Client: The target is a DUF86 domain-containing protein from Bifidobacterium: MKTTEKDVLHIVAIVRALHDAQRFLGGLSSEEFAENDEKQNAVAMAIARAGEHVKKLSKEFRESDSGVPWRGVSGMRDWIAHDYDGLDFDRLYYAVTHEVPQVLTTLQPYVEKQARVRLTKKDPFDVPRI

The starting antibody Fv is: VH: QVQLQESGPGLVKPSETLSLTCTVSGFDVRKRFSHWVRQAPGKGLEWLGVINRRGEPNYNTPFTSRLTISVDTSKNQFSLKLSSVTAADTAVYYCARQVLIELDHWGQGTLVTVSS VL: EIVLTQSPDFQSVTPKEKVTITCRASQSVNDYLHWYQQKPDQSPKLLIKHATTLESGIPSRFSGSGSGTDFTLTINSLEAEDAATYYCQQSFSYPVTFGQGTKLEIK

Modelled complex:
Amino acid sequence: MKTTEKDVLHIVAIVRALHDAQRFLGGLSSEEFAENDEKQNAVAMAIARAGEHVKKLSKEFRESDSGVPWRGVSGMRDWIAHDYDGLDFDRLYYAVTHEVPQVLTTLQPYVEKQARVRLTKKDPFDVPRI
Amino acid sequence: QVQLQESGPGLVKPSETLSLTCTVSGFDVRKRFSHWVRQAPGKGLEWLGVINRRGEPNYNTPFTSRLTISVDTSKNQFSLKLSSVTAADTAVYYCARQVLIELDHWGQGTLVTVSS
Amino acid sequence: EIVLTQSPDFQSVTPKEKVTITCRASQSVNDYLHWYQQKPDQSPKLLIKHATTLESGIPSRFSGSGSGTDFTLTINSLEAEDAATYYCQQSFSYPVTFGQGTKLEIK
């Protein structure tokens, strides 16, 4: 499987956004989360940013057998974009606590690969901005 | 003990409004999503809609013009109104509680017959 | 809308046999797929949540598998009390949808 440099930048952004979703949720229970509008908005925004970057990944990478359910992850972004005023925060809680950890585990090798390139090239993230 | 109980008239005339109430106990209606599902005699389950913790509903597409789901937090109840009923609306009506992403408890169901 | 197609519609089964019921979603629902049992004149009862997790109080002969679009409910060593109609249901996207149901009879 070939991963472009732009794909790696989006993968790093996805990982950061998913870690933010976990950090913002913290140790809250689903009931505590449902009563905390600030946390709800922070988690929803983080998930939306992750899904936005998924949609920017190359078609080749998204269709590769990477083990990441990309359609499911981008579907979470669609919950927020289309259903925000009626957003089911229990679905969001379930996604962050049950699905996000698996996605992060699957993406870890790509983040580690980028970190090693950084060590050998001084600035592996020095890519032309578009 | 979590319980849900549907109540309302068992017979409704065509063109009138079907009105049902679900009384819940063992949980606070404000803390869960609450669903209505129906089943015509001999047929499968049909999702009607849900009301979220803030009282905001989401309705199945065929029912958007006729269906109202509401909550009464003071009575720990939620309700269904379906206007302009026909014989096709004859069914057993269930209320159900959502926990996380699944429907873990259902009421016993109430048959509503639409007939002259 | 996500269509759930169950197979078979009907099955007559001998006690002690293994039974497999499938549910295919028209698009991915991740693991947001749940199974319900409905006995005659009763309300549905949750059996399996999140595709694979057995609900508390449900006998271990029931199991669920699958993710994405293809899901299976398995009953190992069927018992007479398992005669019922079984439904899959997705909670990934509104509207919530159910499969058409699978009726099991004991022979």

Consultant: Every structure and binding outcome here is predicted from modeled complexes, not measured.

Client: Numbering sequentially along each chain, would the light Ser93Asp variant bind better or worse than the starting design?

Consultant: Better, by prediction, so it becomes the parent for the next swap. Ser93, in CDR-L3, only grazes target Arg91, and Asp93 has no steady partner. Elsewhere, heavy Lys31 and Arg32 settle against target Glu35 and Asp90 respectively, while heavy Arg53 loses its salt bridge to Asp90, and light Tyr32 and Phe92 stop resting on target Trp79. A negative charge near Arg91 may help, but the contacts don't clearly explain the gain.

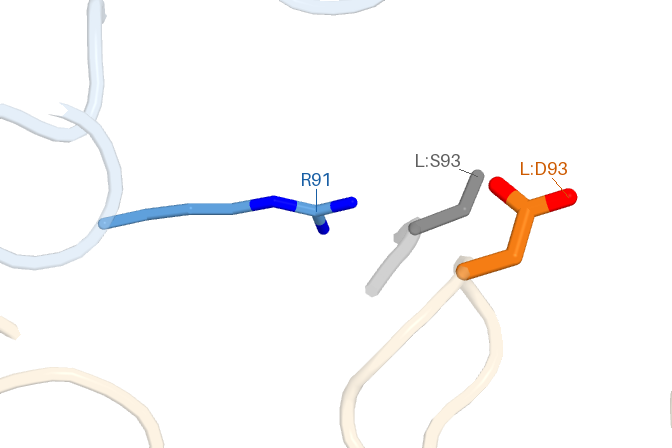
Light Ser93Asp near target Arg91, with the old side chain gray, the new one orange and the target blue. The close-ups each come from a single predicted structure, whose polar contacts are dashed; a bond that most other predictions lack is treated as absent in the text.

Client: I'm tempted to drop light Phe92Met from the panel. Would I miss a better binder?

Consultant: No, predicted binding is about the same, and the parent stays. Both residues hydrogen-bond to target Arg91 through their backbone, which may be why a flexible chain can replace the aromatic ring.

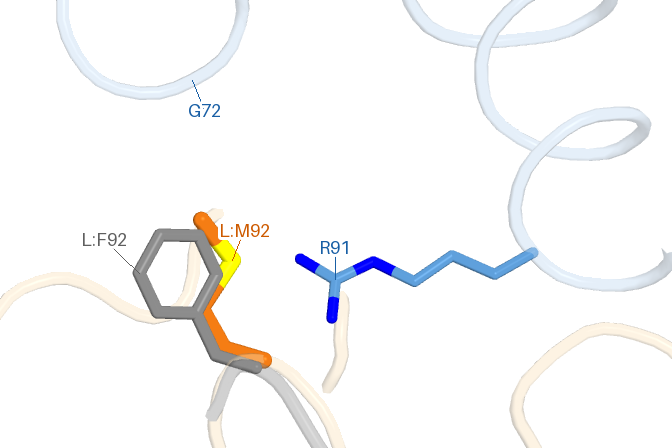
Light Phe92Met with target Gly72 and Arg91.

Client: Gain, loss or no change from light Ser91Tyr?

Consultant: A large predicted loss. The parent's Ser91 makes a backbone hydrogen bond to target Arg91. The variant can't be placed reliably on the target, so its contacts are unknown. Possibly the bulky ring doesn't fit where serine does.

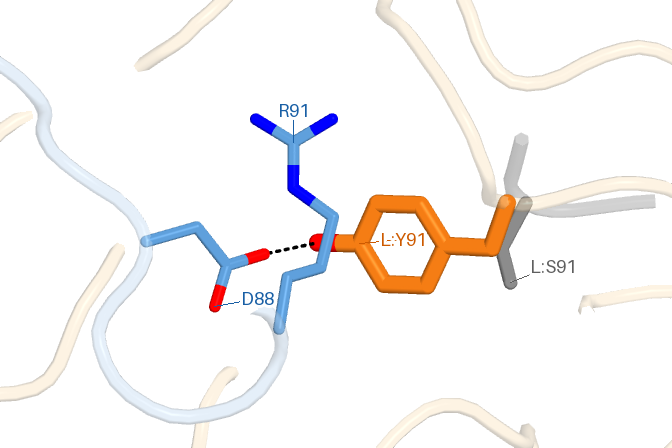
Light Ser91Tyr with target Asp88 and Arg91.

Client: Would heavy Ile101Pro bind better or worse than the parent?

Consultant: Far worse, in the prediction. Ile101, in CDR-H3, lies against target Arg91 and Tyr94, and with proline no dependable binding arrangement emerges. Proline removes the branched hydrophobic side chain and restricts the backbone, so lost packing or a distorted loop could be responsible.

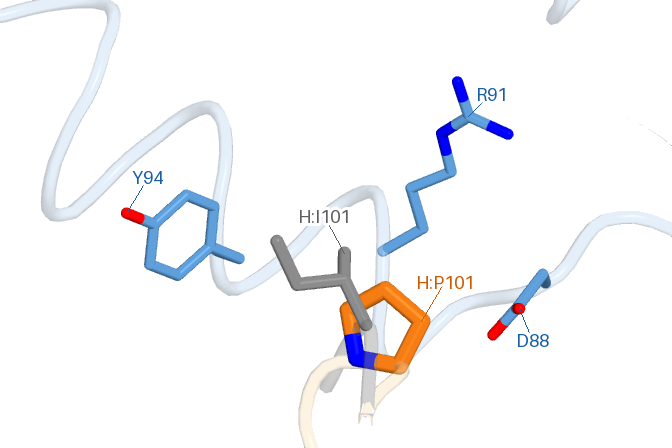
Heavy Ile101Pro with target Asp88, Arg91 and Tyr94.

Client: Would skipping heavy Arg32Lys mean missing a better binder?

Consultant: No, skip it; modeled binding declines. Arg32, in CDR-H1, forms salt bridges with target Glu31 and Asp90, while lysine keeps only Asp90. Arginine's broad charged tip probably spans these acids better. New contacts elsewhere, including a bridge from heavy Arg53 to Asp90, apparently don't compensate.

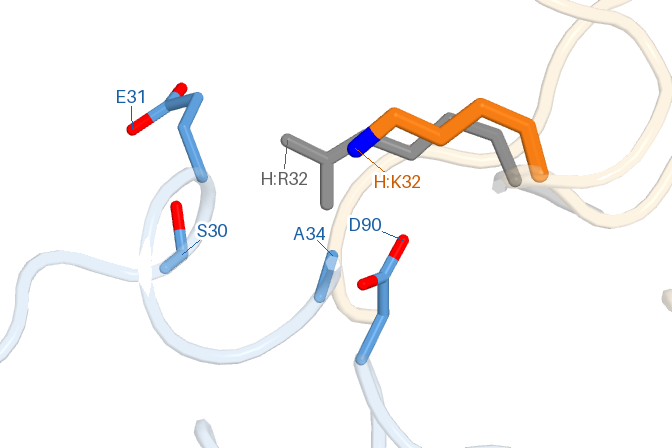
Heavy Arg32Lys with target Ser30, Glu31, Ala34 and Asp90.

Client: Is light Ser91Asn a gain, a loss or neither?

Consultant: A predicted loss, so serine stays. The backbone bond to target Arg91 survives, but packing changes elsewhere. Despite some new contacts, heavy Lys31, Arg32 and Leu100 no longer nestle against target Glu35, Asp90 and Tyr93, respectively. Together with the tyrosine variant, this suggests that light position 91 suits a small side chain.

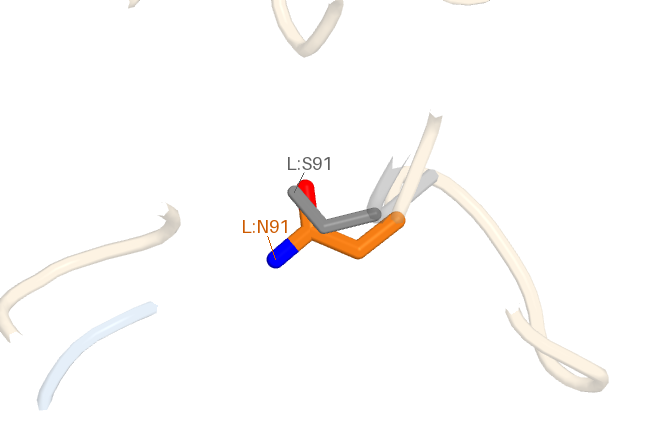
Close-up of light Ser91Asn.

Client: Does heavy Phe33Ser bind better or worse than the parent?

Consultant: Better, as modeled, and it joins light Asp93 in the new parent. Phe33, in CDR-H1, leans on target Asp88, whereas serine holds no stable contact. The binder shifts, and CDR-H2 engages: heavy Asn52 hydrogen-bonds to the target Leu87 backbone, heavy Arg53 meets target Ala34, and heavy Arg54 pairs with target Asp37. Heavy Arg32 lets go of target Asp90. Removing a large nonpolar ring from beside an acid may allow this new seating.

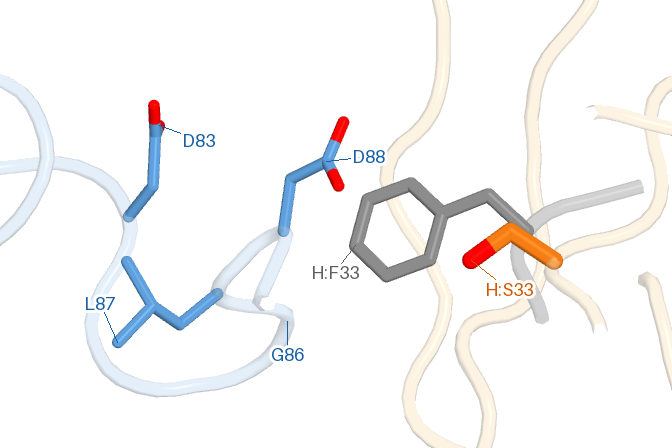
Heavy Phe33Ser with target Asp83, Gly86, Leu87 and Asp88.

Client: If I leave out heavy Arg54Asn, am I passing up a better binder?

Consultant: No, it's expected to bind about the same, so Arg54 remains. Arginine bridges to target Asp37, hydrogen-bonds to target Gln40 and rests on target Phe89; asparagine merely brushes target Leu87. However, the binder repositions, with heavy Arg32 regaining target Asp90 and heavy Arg53 covering Phe89. That may offset the losses.

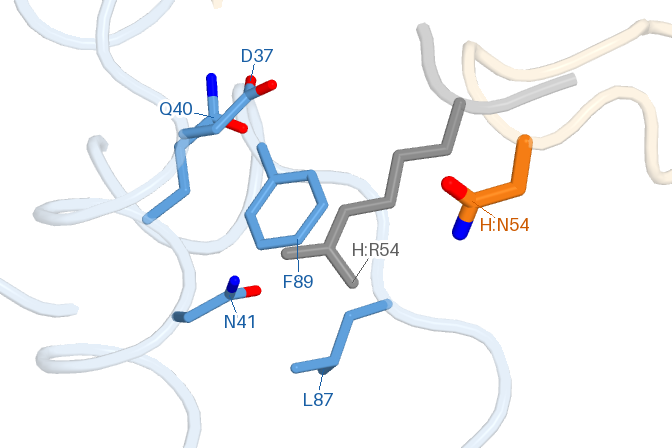
Heavy Arg54Asn with target Asp37, Gln40, Leu87 and Phe89.

Client: Gain, loss or no change from light His50Phe?

Consultant: A large loss in predicted binding. His50, in CDR-L2, sits against target Tyr94, and the variant yields no trustworthy complex. Phenylalanine is also aromatic, so histidine's smaller size or polar nitrogens may matter, though the contacts can't settle that.

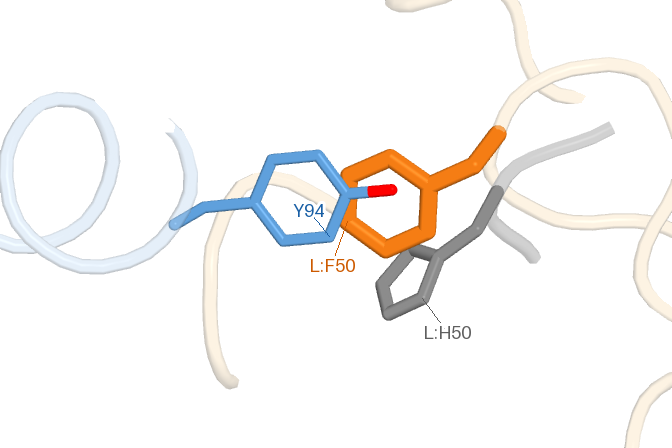
Light His50Phe with target Tyr94.

Client: Would light Asn30Thr be better or worse than the parent?

Consultant: Worse, by prediction. Asn30, in CDR-L1, touches and hydrogen-bonds to target Glu99, which threonine scarcely reaches. Its hydroxyl probably sits too near the backbone to replace the amide. Heavy Arg54 also loses target Asp37 and Gln40, although heavy Arg32 recovers its bridge to target Asp90.

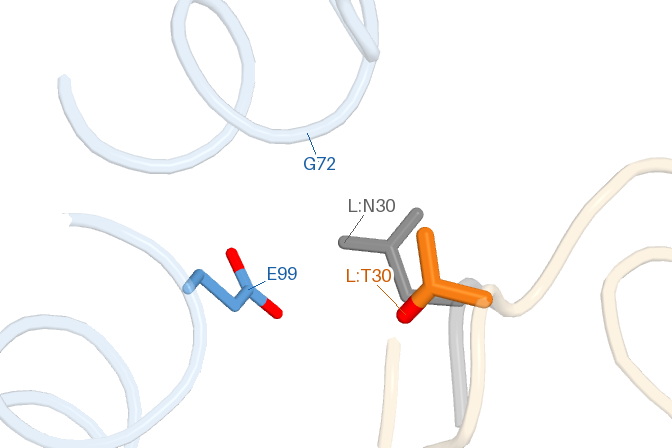
Light Asn30Thr with target Gly72 and Glu99.

Client: I'm tempted to drop heavy Glu56Lys. Would that cost me a better binder?

Consultant: Yes, keep it; predicted binding improves, and this variant becomes the parent. Glu56, in CDR-H2, hydrogen-bonds to the target Gly86 backbone but puts a negative charge near target Asp85. Lysine lies along both residues and forms a salt bridge with target Asp83. Turning repulsion into attraction is the likely benefit. Among other changes, heavy Asn52 moves its bond from the backbone of target Leu87 to that of Asp85, and light Tyr94 meets target Trp79.

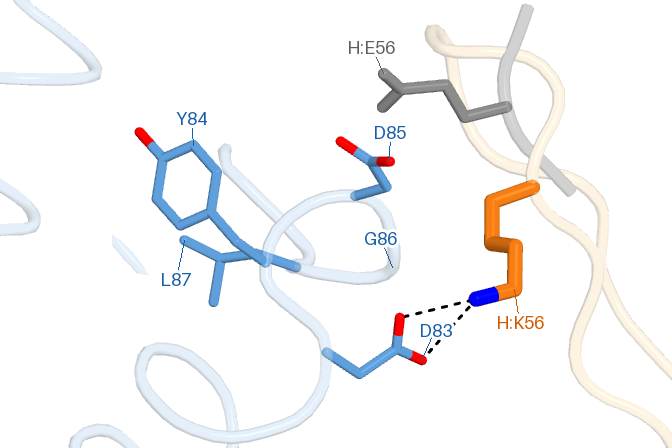
Heavy Glu56Lys with target Asp83, Tyr84, Asp85, Gly86 and Leu87.

Client: Does heavy Leu100Ile bring a gain, a loss or no change?

Consultant: A computed loss. Leu100, in CDR-H3, presses against target Tyr93, while isoleucine contacts target Tyr94 instead. The side chains are equal in size, so shape probably matters: isoleucine branches nearer the backbone.

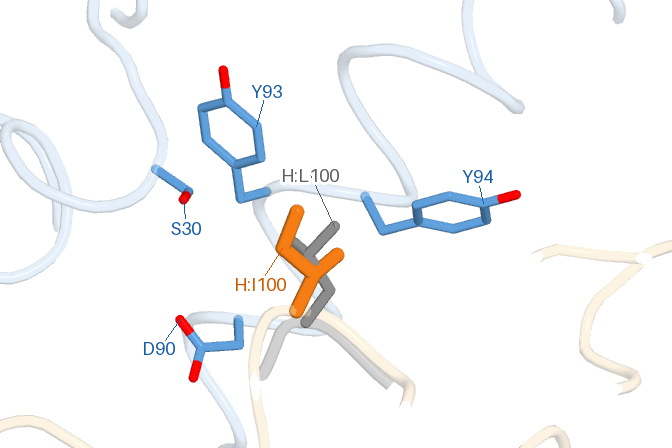
Heavy Leu100Ile with target Ser30, Asp90, Tyr93 and Tyr94.

Client: And heavy Leu100Val, better or worse than the parent?

Consultant: Predicted to be worse, so leucine stays. Valine also trades target Tyr93 for Tyr94, and light Gln27 loses a hydrogen bond to target Arg71. Valine shares isoleucine's early branching, which supports the idea that leucine's shape is what reaches Tyr93.

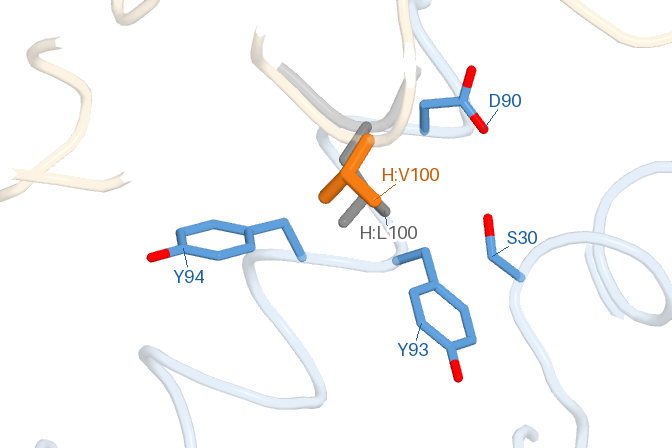
Heavy Leu100Val with target Ser30, Asp90, Tyr93 and Tyr94.

Client: Would I miss a better binder by dropping the variant that combines heavy Lys31Leu and heavy Arg53Gln?

Consultant: Yes, it's predicted to bind better, and both swaps carry forward. In CDR-H1, Leu31 gives up lysine's salt bridge to target Glu35 but lies against both that residue and target Ala34. In CDR-H2, Gln53 leaves arginine's spot on Ala34 for target Phe89, touching it and hydrogen-bonding to its backbone. Heavy Ser33 gains a bond to target Asp88, and heavy Asn52 to the backbone of target Gly86 and Leu87, while heavy Arg54 loses target Gln40. A closer fit may outweigh the lost charge pair, but neither swap appears alone, so neither can take the credit.

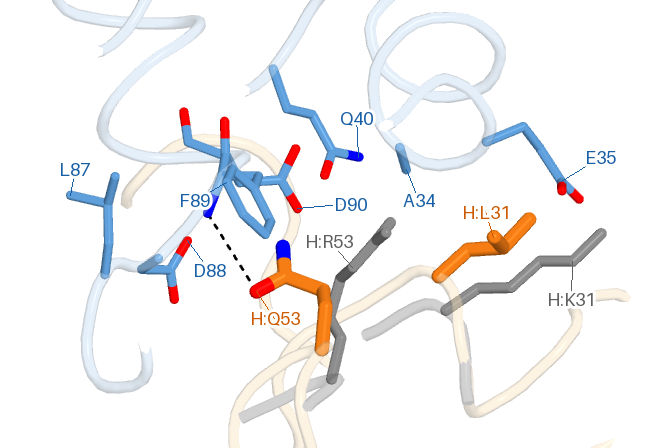
Heavy Lys31Leu and Arg53Gln with target Ala34, Glu35, Asp88 and Phe89.

Client: Which design ranks best overall?

Consultant: That variant, predicted to bind far better than the start. It carries light Ser93Asp and heavy Lys31Leu, Phe33Ser, Arg53Gln and Glu56Lys: VH: QVQLQESGPGLVKPSETLSLTCTVSGFDVRLRSSHWVRQAPGKGLEWLGVINQRGKPNYNTPFTSRLTISVDTSKNQFSLKLSSVTAADTAVYYCARQVLIELDHWGQGTLVTVSS VL: EIVLTQSPDFQSVTPKEKVTITCRASQSVNDYLHWYQQKPDQSPKLLIKHATTLESGIPSRFSGSGSGTDFTLTINSLEAEDAATYYCQQSFDYPVTFGQGTKLEIK

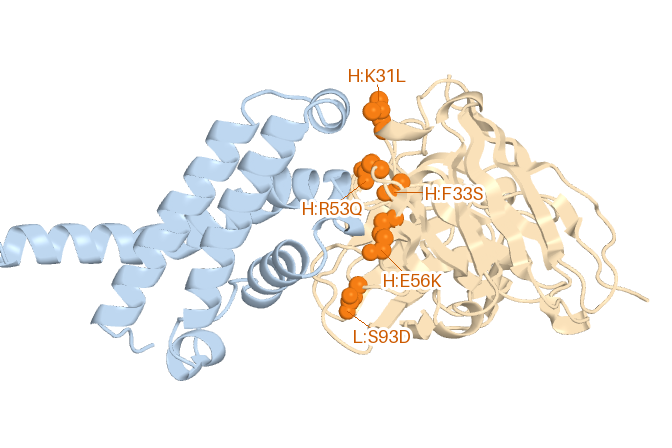
The final complex, with the target pale blue, the binder pale orange and side chains that differ from the start as orange spheres.

Client: So what does this target want from a binder?

Consultant: The predictions favor positive and polar side chains facing its acidic surface. Heavy Arg32 spans target Glu31 and Asp90, and heavy Lys56 pairs with target Asp83. A small serine at heavy 33 bonds to target Asp88, while the amides of heavy Asn52 and Gln53 hold the target backbone between Asp85 and Phe89. Not every acid needs a charged partner, since heavy Leu31 lies against target Glu35, at least when accompanied by heavy Gln53.

Around target Arg91, Tyr93 and Tyr94, they favor particular shapes: leucine at heavy 100, isoleucine at heavy 101, histidine at light 50 and a small serine at light 91. Light Asn30 supplies an amide for target Glu99. Light 92 and heavy 54 look more tolerant.

They disfavor an acid at heavy 56, a bulky ring at heavy 33, lysine at heavy 32, early branching at heavy 100 and proline at heavy 101. On the light chain, they argue against threonine at 30, phenylalanine at 50 and enlarging Ser91.